The target is an ADF-H domain-containing protein from Dictyostelia.

Target sequence: MATCTLPDEYFEEFKALKKERSPKNTAMVFMIDKSKHEFKIEETFVDISLEKLQEELSNTSPRYIVYVYKHTHPDGRQSFPMVFIYFMPKGISPAVAMTYSANKEILVNKLEIMKSFNAETVETLTEPWLKEKLAFFK

Starting nanobody, numbered sequentially along the chain: EVQLVESGGGLVQPGGSLTLSCAASYFYFGFRTMAWYRQAPGKKRELVAAIDSGGSTTYMDSVKGRFTISRDNAKNSVYLQMNSLRAEDTAVYYCARKSPVTGEVASWGQGTLVTVSS

The two are predicted to dock like this:
């Protein structure tokens, strides 16, 4: 099973997102370049809802997604939880599924993201779904 | 959405100079390869110059020594200094942001016309 690494340029891009104090809803979408055994950032979408992100993903291609959610609480306070979403749709070839499954924890640990959730269809990615998942951590 | 806005095009005599500018509305601009392309009437759009996130540059052969690509990440801008202009440099010049995965252009600007004529 190939072990992937995260090139420094992509890690620097992630660190820029992580240190932003009041980010907009942001989706940083990672993929694996199997030939190089590397993670790559396919795109960083700024000011994007989970519902809109559905249009940028495919039910034929797994992705790792780092999502920063701008959460306005009922009292007006804002928080910016960062979550890792493992998007693994059904019907993916066993080889591709194994590659992504084997490398998930490597990326999660490298990015030091504490909250990780799975999604099996693009339709799962909604703000209500994320709020529900985040409530389980509180 | 990413926007790329070019400026600085115009009419110039052979041997003259122009500076093209491209302003990007993209927070992660500093992590992307930026490029200038050009398209003359009836011809395919062609890569003129590119600059990667680390500042390394490449140029098409016919512009080496005459054109300089540069970037200012603090201003989210990329520039093309064009010196010793020739009639064959007449084209619409496009700013482009390249995909880090495919190397293909992910975003195009609207273009700015450069006309080199007596």
């Amino acid at each position: 099973m190939a072990t992937c690494t995260l090139p420094d340029e992509y890690f620097e891009e992630f660190k820029a997102l992580k240190k932003e104090r009041s980010p907009k809803n942001t989706a940083m979408v990672f993929m694996i370049d199997k030939s190089k055994h590397e993670f790559k950032i396919e795109e960083t979408f700024v000011d994007i809802s989970l519902e809109k992100l559905q249009e940028e993903l495919s039910n034929t291609s797994p992705r790792y997604i780092v999502y920063v959610y701008k959460h306005t609480h009922p009292d007006g306070r804002q928080s910016f939880p960062m979550v890792f979403i493992y998007f693994m749709p059904k019907g993916i070839s066993p080889a591709v599924a194994m590659t992504y499954s084997a490398n998930k924890e490597i990326l999660v640990n490298k990015l030091e993201i504490m909250k990780s959730f799975n999604a099996e269809t693009v339709e799962t990615l909604t703000e209500p779904w994320l709020k529900e998942k985040l409530a389980f951590f509180k | 959405e990413v926007q790329l806005v070019e400026s600085g095009g115009g009419l110039v005599q052979p041997g003259g100079s122009l500076t093209l500018s491209c302003a990007a509305s993209y927070f992660y601009f500093g992590f992307r390869t930026m490029a200038w392309y050009r398209q003359a009437p009836g011809k395919k759009r062609e890569l003129v110059a590119a600059i990667d996130s680390g500042g390394s540059t490449t140029y098409m052969d016919s512009v080496k020594g005459r054109f300089t690509i540069s970037r200012d990440n603090a201003k989210n801008s990329v520039y093309l200094q064009m010196n010793s202009l020739r009639a064959e440099d007449t084209a619409v010049y496009y700013c482009a942001r390249k995909s880090p995965v495919t190397g293909e252009v992910a975003s195009w600007g609207q273009g700015t016309l450069v006309t080199v004529s007596s």

All structures and binding effects described here are computational predictions, not experimental measurements.

## Step 1: Y28→D/P100→Q

The starting nanobody is the first template, the best design so far on which mutations are made. It has no reliable placement on the target, so the contacts of its Y28 in CDR1 and P100 in CDR3 are unknown. Could Y28→D/P100→Q give it a tighter hold?

No, the predicted hold is looser, and the template stays. The variant cannot be placed reliably either, so contacts do not explain the loss.

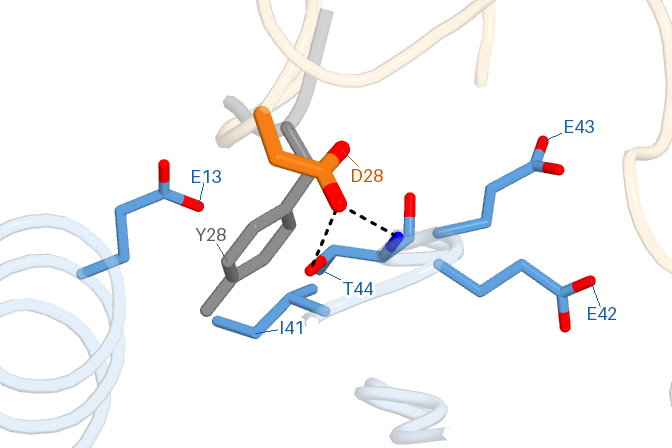
Y28→D with target E13 and I41 to T44, the old binder laid onto the new pose (old side chain gray, new orange, target residues blue). In every panel, a dashed line is a polar contact in that particular model; the discussion ignores those that don't recur across predictions.

## Step 2: F27→Y

Binder F27 lies in CDR1, its partners also unknown. What does F27→Y, which adds a hydroxyl to the ring, mean for binding?

Predicted binding is reduced, so F27 remains. The docking is still uncertain and offers no structural reason.

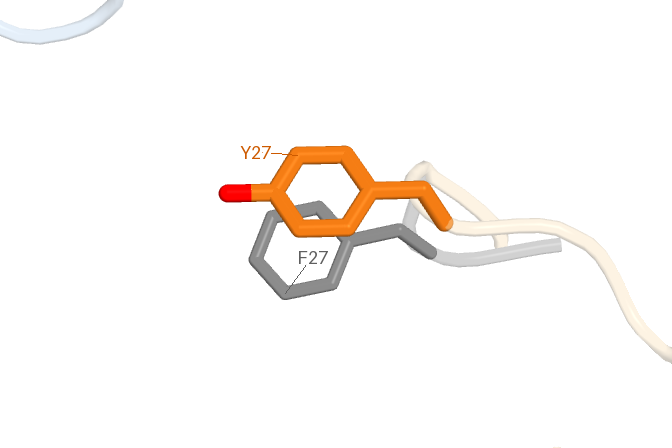
F27→Y, the old binder laid onto the new pose, with no target residue near enough to draw.

## Step 3: Y26→G

Y26→G removes a large CDR1 side chain whose contacts cannot be assigned. Is the variant a stronger or a weaker binder than the template?

It is predicted to be far stronger and becomes the template. The nanobody now has a well-defined position, with a hydrogen bond between the backbones of its G26 and target V46, a strand residue. Glycine's flexibility and small size probably make this close pairing easier.

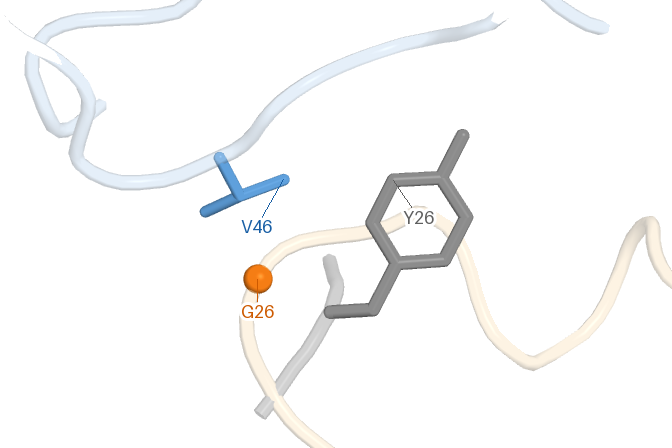
Y26→G with target V46, the old binder laid onto the new pose.

## Step 4: R97→S

In the new template, R97 of CDR3 forms a salt bridge with target E43, on the same strand as V46. Is R97→S an upgrade?

No, it is a large predicted downgrade and is dropped. The binder's position becomes uncertain again. Serine is short and neutral, so losing the charge pair is the likely cause.

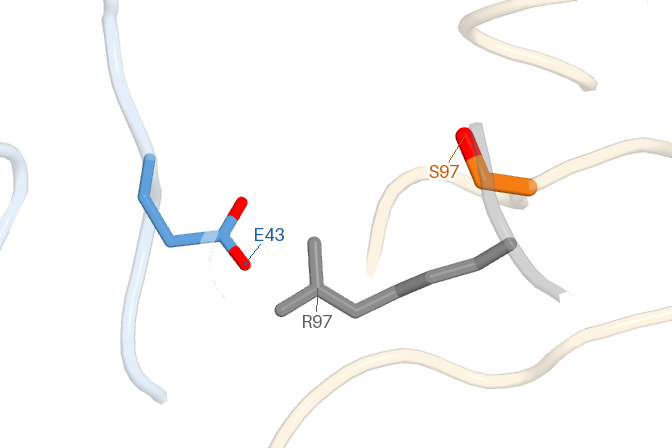
R97→S with target E43.

## Step 5: R97→I

R97→I replaces the same partner of target E43 with a branched, hydrophobic residue. Does binding rise?

No, computed binding falls steeply, and the template keeps R97. No dependable complex emerges. Since isoleucine and serine both fare badly, the missing positive charge is a plausible common cause.

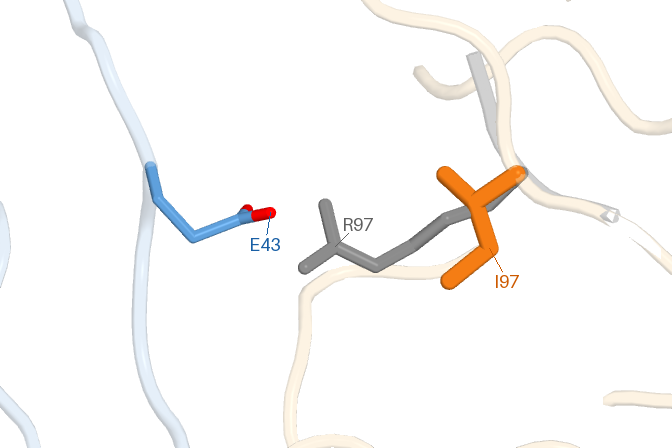
R97→I with target E43, the variant laid onto the template's pose.

## Step 6: P100→G/A106→L

In CDR3, the backbone of P100 hydrogen-bonds to Y10 on a target helix, while A106 has no consistent partner. Does P100→G/A106→L leave binding unchanged?

No, predicted binding goes down sharply, and the pair is set aside. The docking is no longer clear. Glycine may loosen a loop that proline holds in shape, but leucine's added bulk could also be responsible.

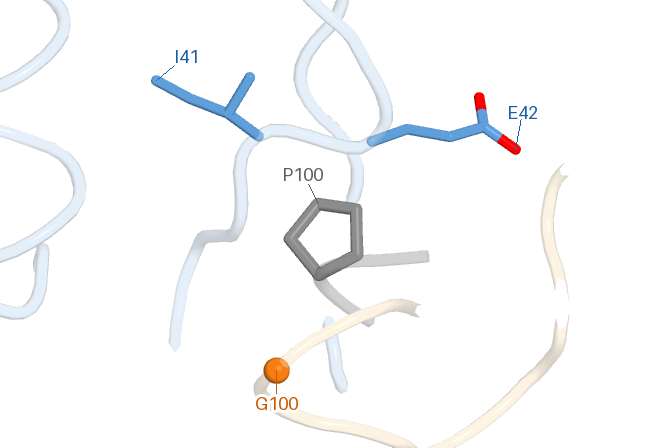
P100→G with target I41 and E42.

## Step 7: F27→W/Y28→L

Binder F27 only grazes target E43, T44 and V46. Its neighbour Y28 rests against both the target's helix (E13, L17) and its strand (T44, V46). Could F27→W/Y28→L tighten the hold?

No, the modelled hold is much looser, and neither mutation is kept. The variant has no trustworthy placement. Tryptophan may crowd the strand, or leucine may fit poorly between helix and strand; this step cannot separate the two.

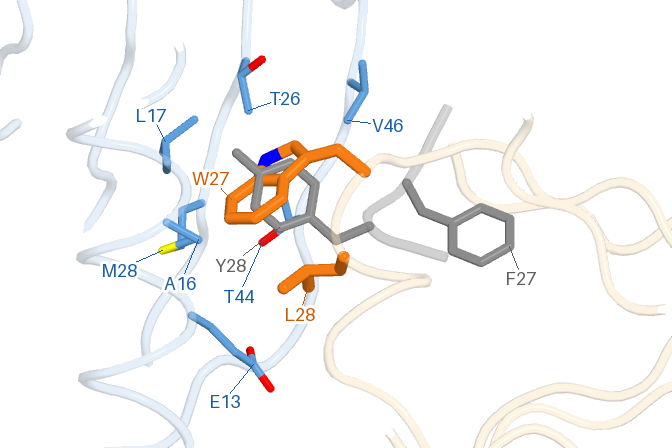
F27→W/Y28→L with target E13, A16, L17, T26, M28, T44 and V46.

## Step 8: P100→T/A106→D

Binder P100 bonds through its backbone to target Y10, and binder A106 makes no lasting contact. What is the consequence of P100→T/A106→D?

Predicted binding is reduced, and the template stands. The nanobody shifts: its T100 backbone hydrogen-bonds to target K40, and the threonine side chain to the backbone of target I41. Binder D106 sits near target E43, another negative charge.

Elsewhere, binder V2 and V101 lose their packing against target F45 and K40, respectively, and binder R32 loses its salt bridge to target E13. Repulsion and these losses probably outweigh the new bonds, though neither mutation can be blamed alone.

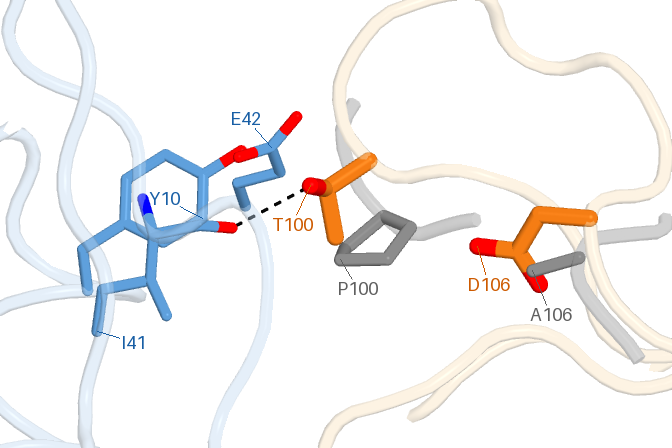
P100→T/A106→D with target Y10, I41 and E42.

## Step 9: G26→K/V101→L

Binder G26 pairs with the backbone of target V46, and V101 in CDR3 nestles against target M31, K40 and E42. Does G26→K/V101→L make a stronger or a weaker binder?

The prediction is a far weaker one, so both mutations are discarded. No clear binding mode remains. Lysine may hinder the backbone pairing, leucine may be too large for valine's place, or both.

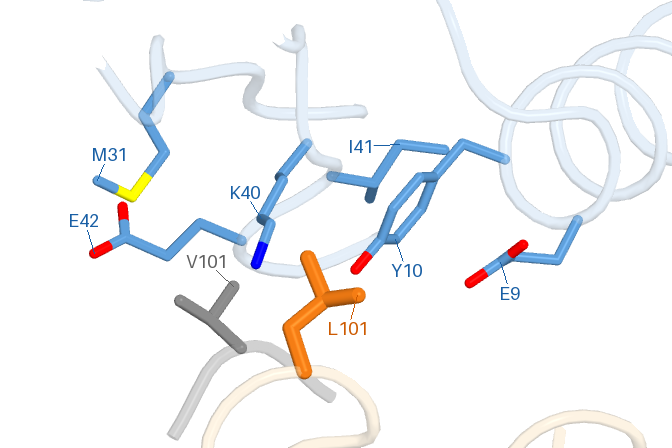
V101→L with target E9, Y10, M31 and K40 to E42, the variant laid onto the template's pose.

## Step 10: Y28→I

Binder Y28 spans target E13, L17, T44 and V46. Is Y28→I an upgrade over the template?

No, it is a severe downgrade in the prediction, and the template is unchanged. The binder cannot be positioned with confidence. Hydrophobicity alone seems insufficient here: isoleucine is shorter and branches near the backbone, so it may not reach both helix and strand.

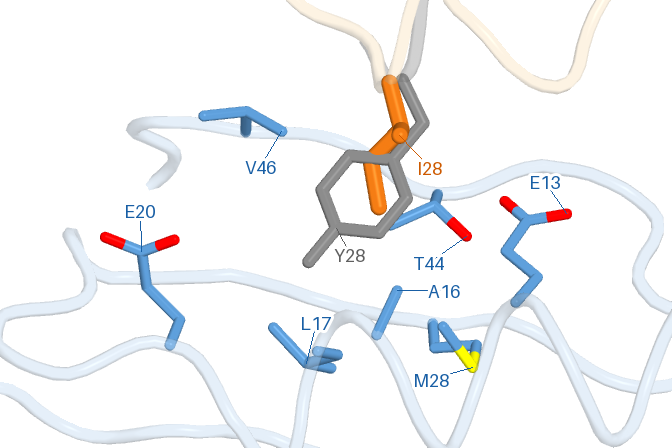
Y28→I with target E13, A16, L17, E20, M28, T44 and V46.

## Step 11: F31→H/R97→K

F31 in CDR1 lies against E12, E13 and A16 of the target helix, while binder R97 pairs with target E43. Does binding rise after F31→H/R97→K?

No, predicted binding falls heavily, and the pair is not carried forward. The complex is poorly defined. Lysine preserves the charge, whereas histidine makes the ring smaller and more polar. That casts suspicion on histidine, but this step alone cannot settle it.

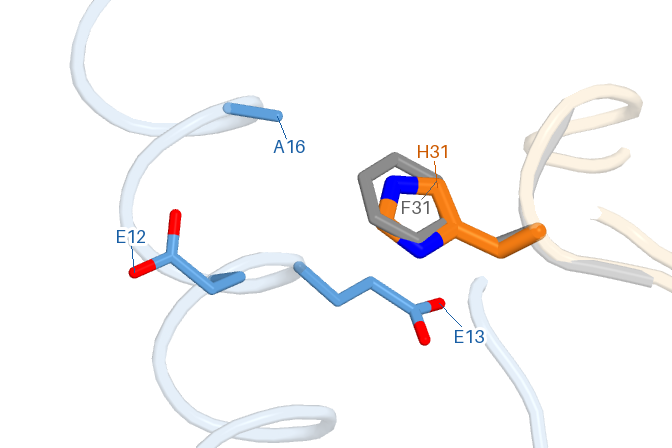
F31→H with target E12, E13 and A16, the variant laid onto the template's pose.

## Step 12: F31→N

F31→N swaps the ring covering target E12, E13 and A16 for a small amide. Does it leave binding unchanged?

No, computed binding goes far down, so F31 stays. The variant finds no convincing position. Asparagine probably cannot replace the ring's nonpolar contact with alanine and the carbon stems of the glutamates.

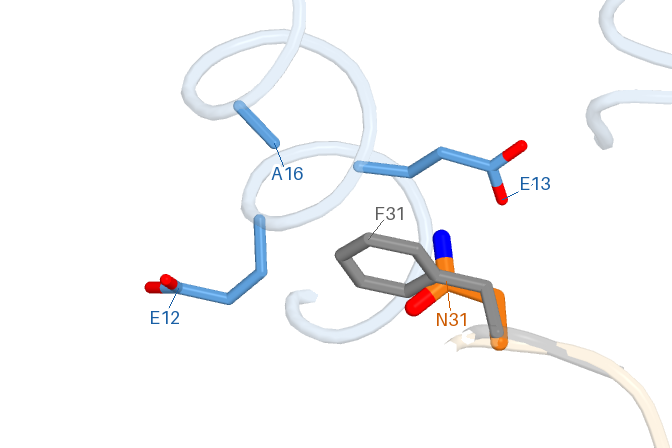
F31→N with target E12, E13 and A16, the variant laid onto the template's pose.

## Step 13: F27→V

Binder F27 makes only glancing contact with target E43, T44 and V46. Could trimming it with F27→V give a tighter hold?

No, a much looser hold is predicted, and the mutation is dropped. The docking becomes unreliable. Such light contacts do not explain so large a loss; the ring may instead support the shape of CDR1.

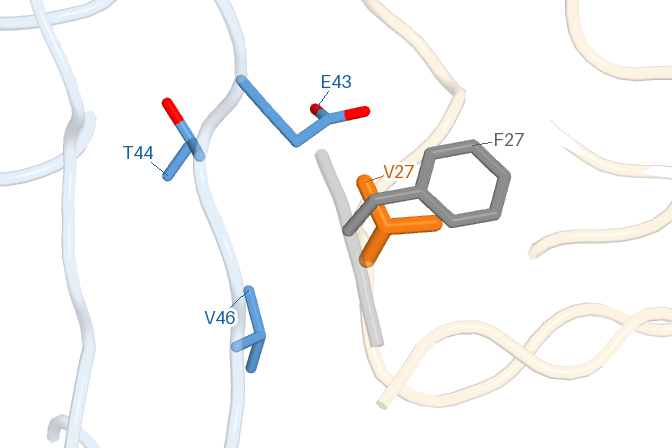
F27→V with target E43, T44 and V46, the variant laid onto the template's pose.

## Step 14: R97→K

Binder R97, the salt-bridge partner of target E43, now changes to lysine with no accompanying mutation. How does R97→K affect binding?

Predicted binding is enhanced, and the template now carries Y26→G/R97→K. K97 keeps the bridge to target E43. Its more compact charged group may fit better, although the contacts show no difference that explains the gain. The result also points to F31→H as the damaging mutation in step 11.

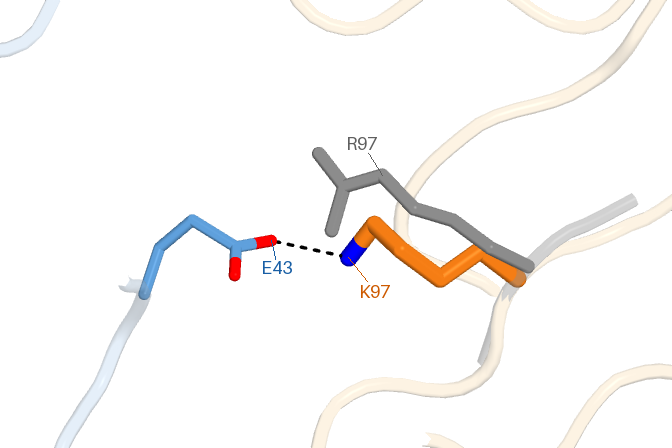
R97→K with target E43.

## Step 15: G26→Y/V101→A

Binder G26 bonds to the backbone of target V46, and binder V101 sits against target M31, K40 and E42. Is the G26→Y/V101→A variant stronger or weaker than the template?

It is predicted to be weaker and is not kept. Y26 hydrogen-bonds to target E43 and the T44 backbone and leans on V46, but loses glycine's backbone pairing. A101 retains valine's partners. Binder E1 now pairs with the backbone of target V46, binder S99 bonds to that of target E42, and binder P100 also presses against E42.

Tyrosine can thus be accommodated in this setting, yet the added contacts bring no net benefit. The cost may lie in a strained CDR1 or in alanine's smaller packing surface.

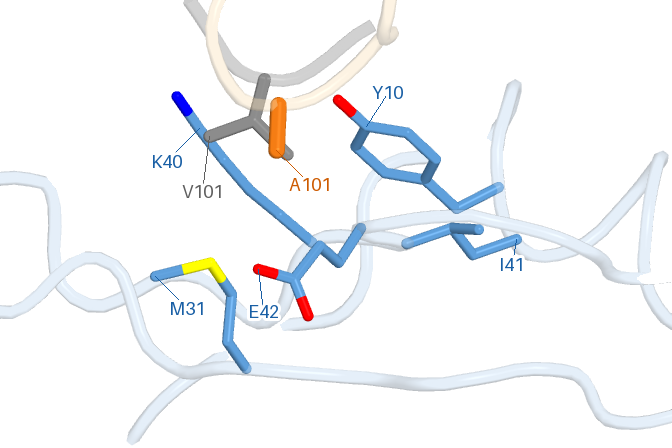
V101→A with target Y10, M31, K40, I41 and E42.

## Step 16: F31→E

Binder F31 covers target E12, E13 and A16. Is F31→E an upgrade?

No, it is a major predicted downgrade, and F31 is retained. The binder's placement is unresolved. Glutamate probably both sacrifices the ring's packing and repels the two acidic residues on the helix.

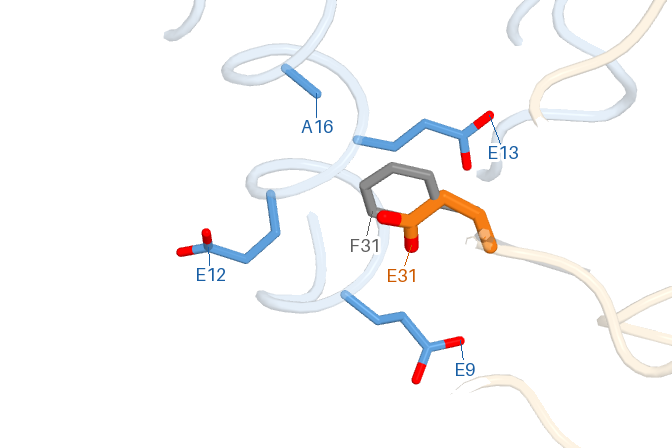
F31→E with target E9, E12, E13 and A16, the variant laid onto the template's pose.

## Step 17: Y28→M/G54→K

Binder Y28 contacts target E13, L17, T44 and V46, while G54 in CDR2 has no regular partner. Does binding rise after Y28→M/G54→K?

Yes, predicted binding rises, and both mutations join the template. Binder M28 fits against target E13, A16, L17 and T44, trading V46 for A16. K54 makes no persistent contact. Flexible, unbranched methionine may suit the space between helix and strand, and lysine may add distant attraction to this acidic site. Neither is tested alone, so the credit belongs to the pair.

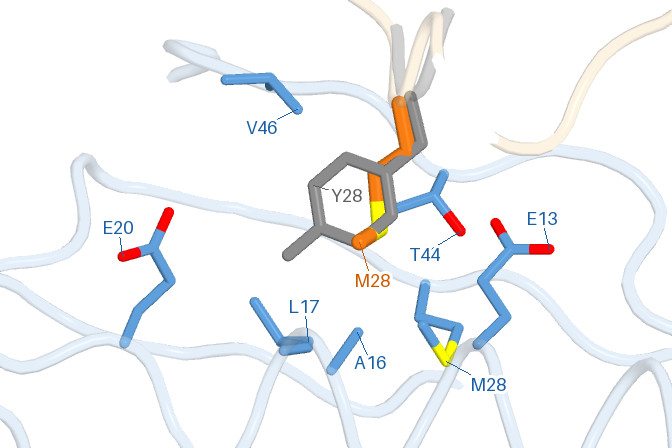
Y28→M with target E13, A16, L17, E20, M28, T44 and V46.

## The resulting design

The best variant in the series carries Y26→G/Y28→M/G54→K/R97→K. It is predicted to bind far better than the start, with a confidently modelled interface.

Its sequence: EVQLVESGGGLVQPGGSLTLSCAASGFMFGFRTMAWYRQAPGKKRELVAAIDSKGSTTYMDSVKGRFTISRDNAKNSVYLQMNSLRAEDTAVYYCAKKSPVTGEVASWGQGTLVTVSS

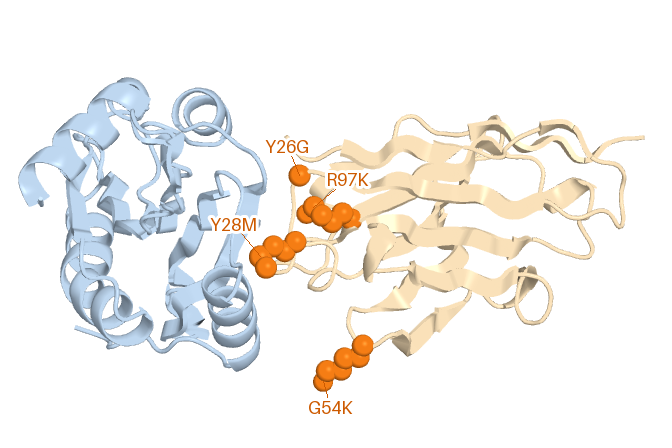
The whole final complex, with the target pale blue, the binder pale orange and side chains that differ from the start as orange spheres.

## What this target wants

The predictions favor a binder that grips both the helix and the neighbouring strand. In CDR1, that means glycine at 26 for backbone pairing with target V46, a long, largely nonpolar side chain at 28 (methionine in the best design), and phenylalanine at 31 over target E12, E13 and A16. Phenylalanine is also preferred at 27, despite its light contact.

Positive charges meet the target's glutamates: binder R32 bridges to E13 and E43, and position 97 to E43, with lysine preferred over arginine. Further along CDR3, P100 bonds to target Y10 and V101 rests on target M31, K40 and E42. Both appear worth keeping, though they are changed only in double mutants.

The predictions disfavor neutral residues at 97, polar or acidic ones at 31, shorter branched ones at 27 or 28, and possibly a negative charge near target E43.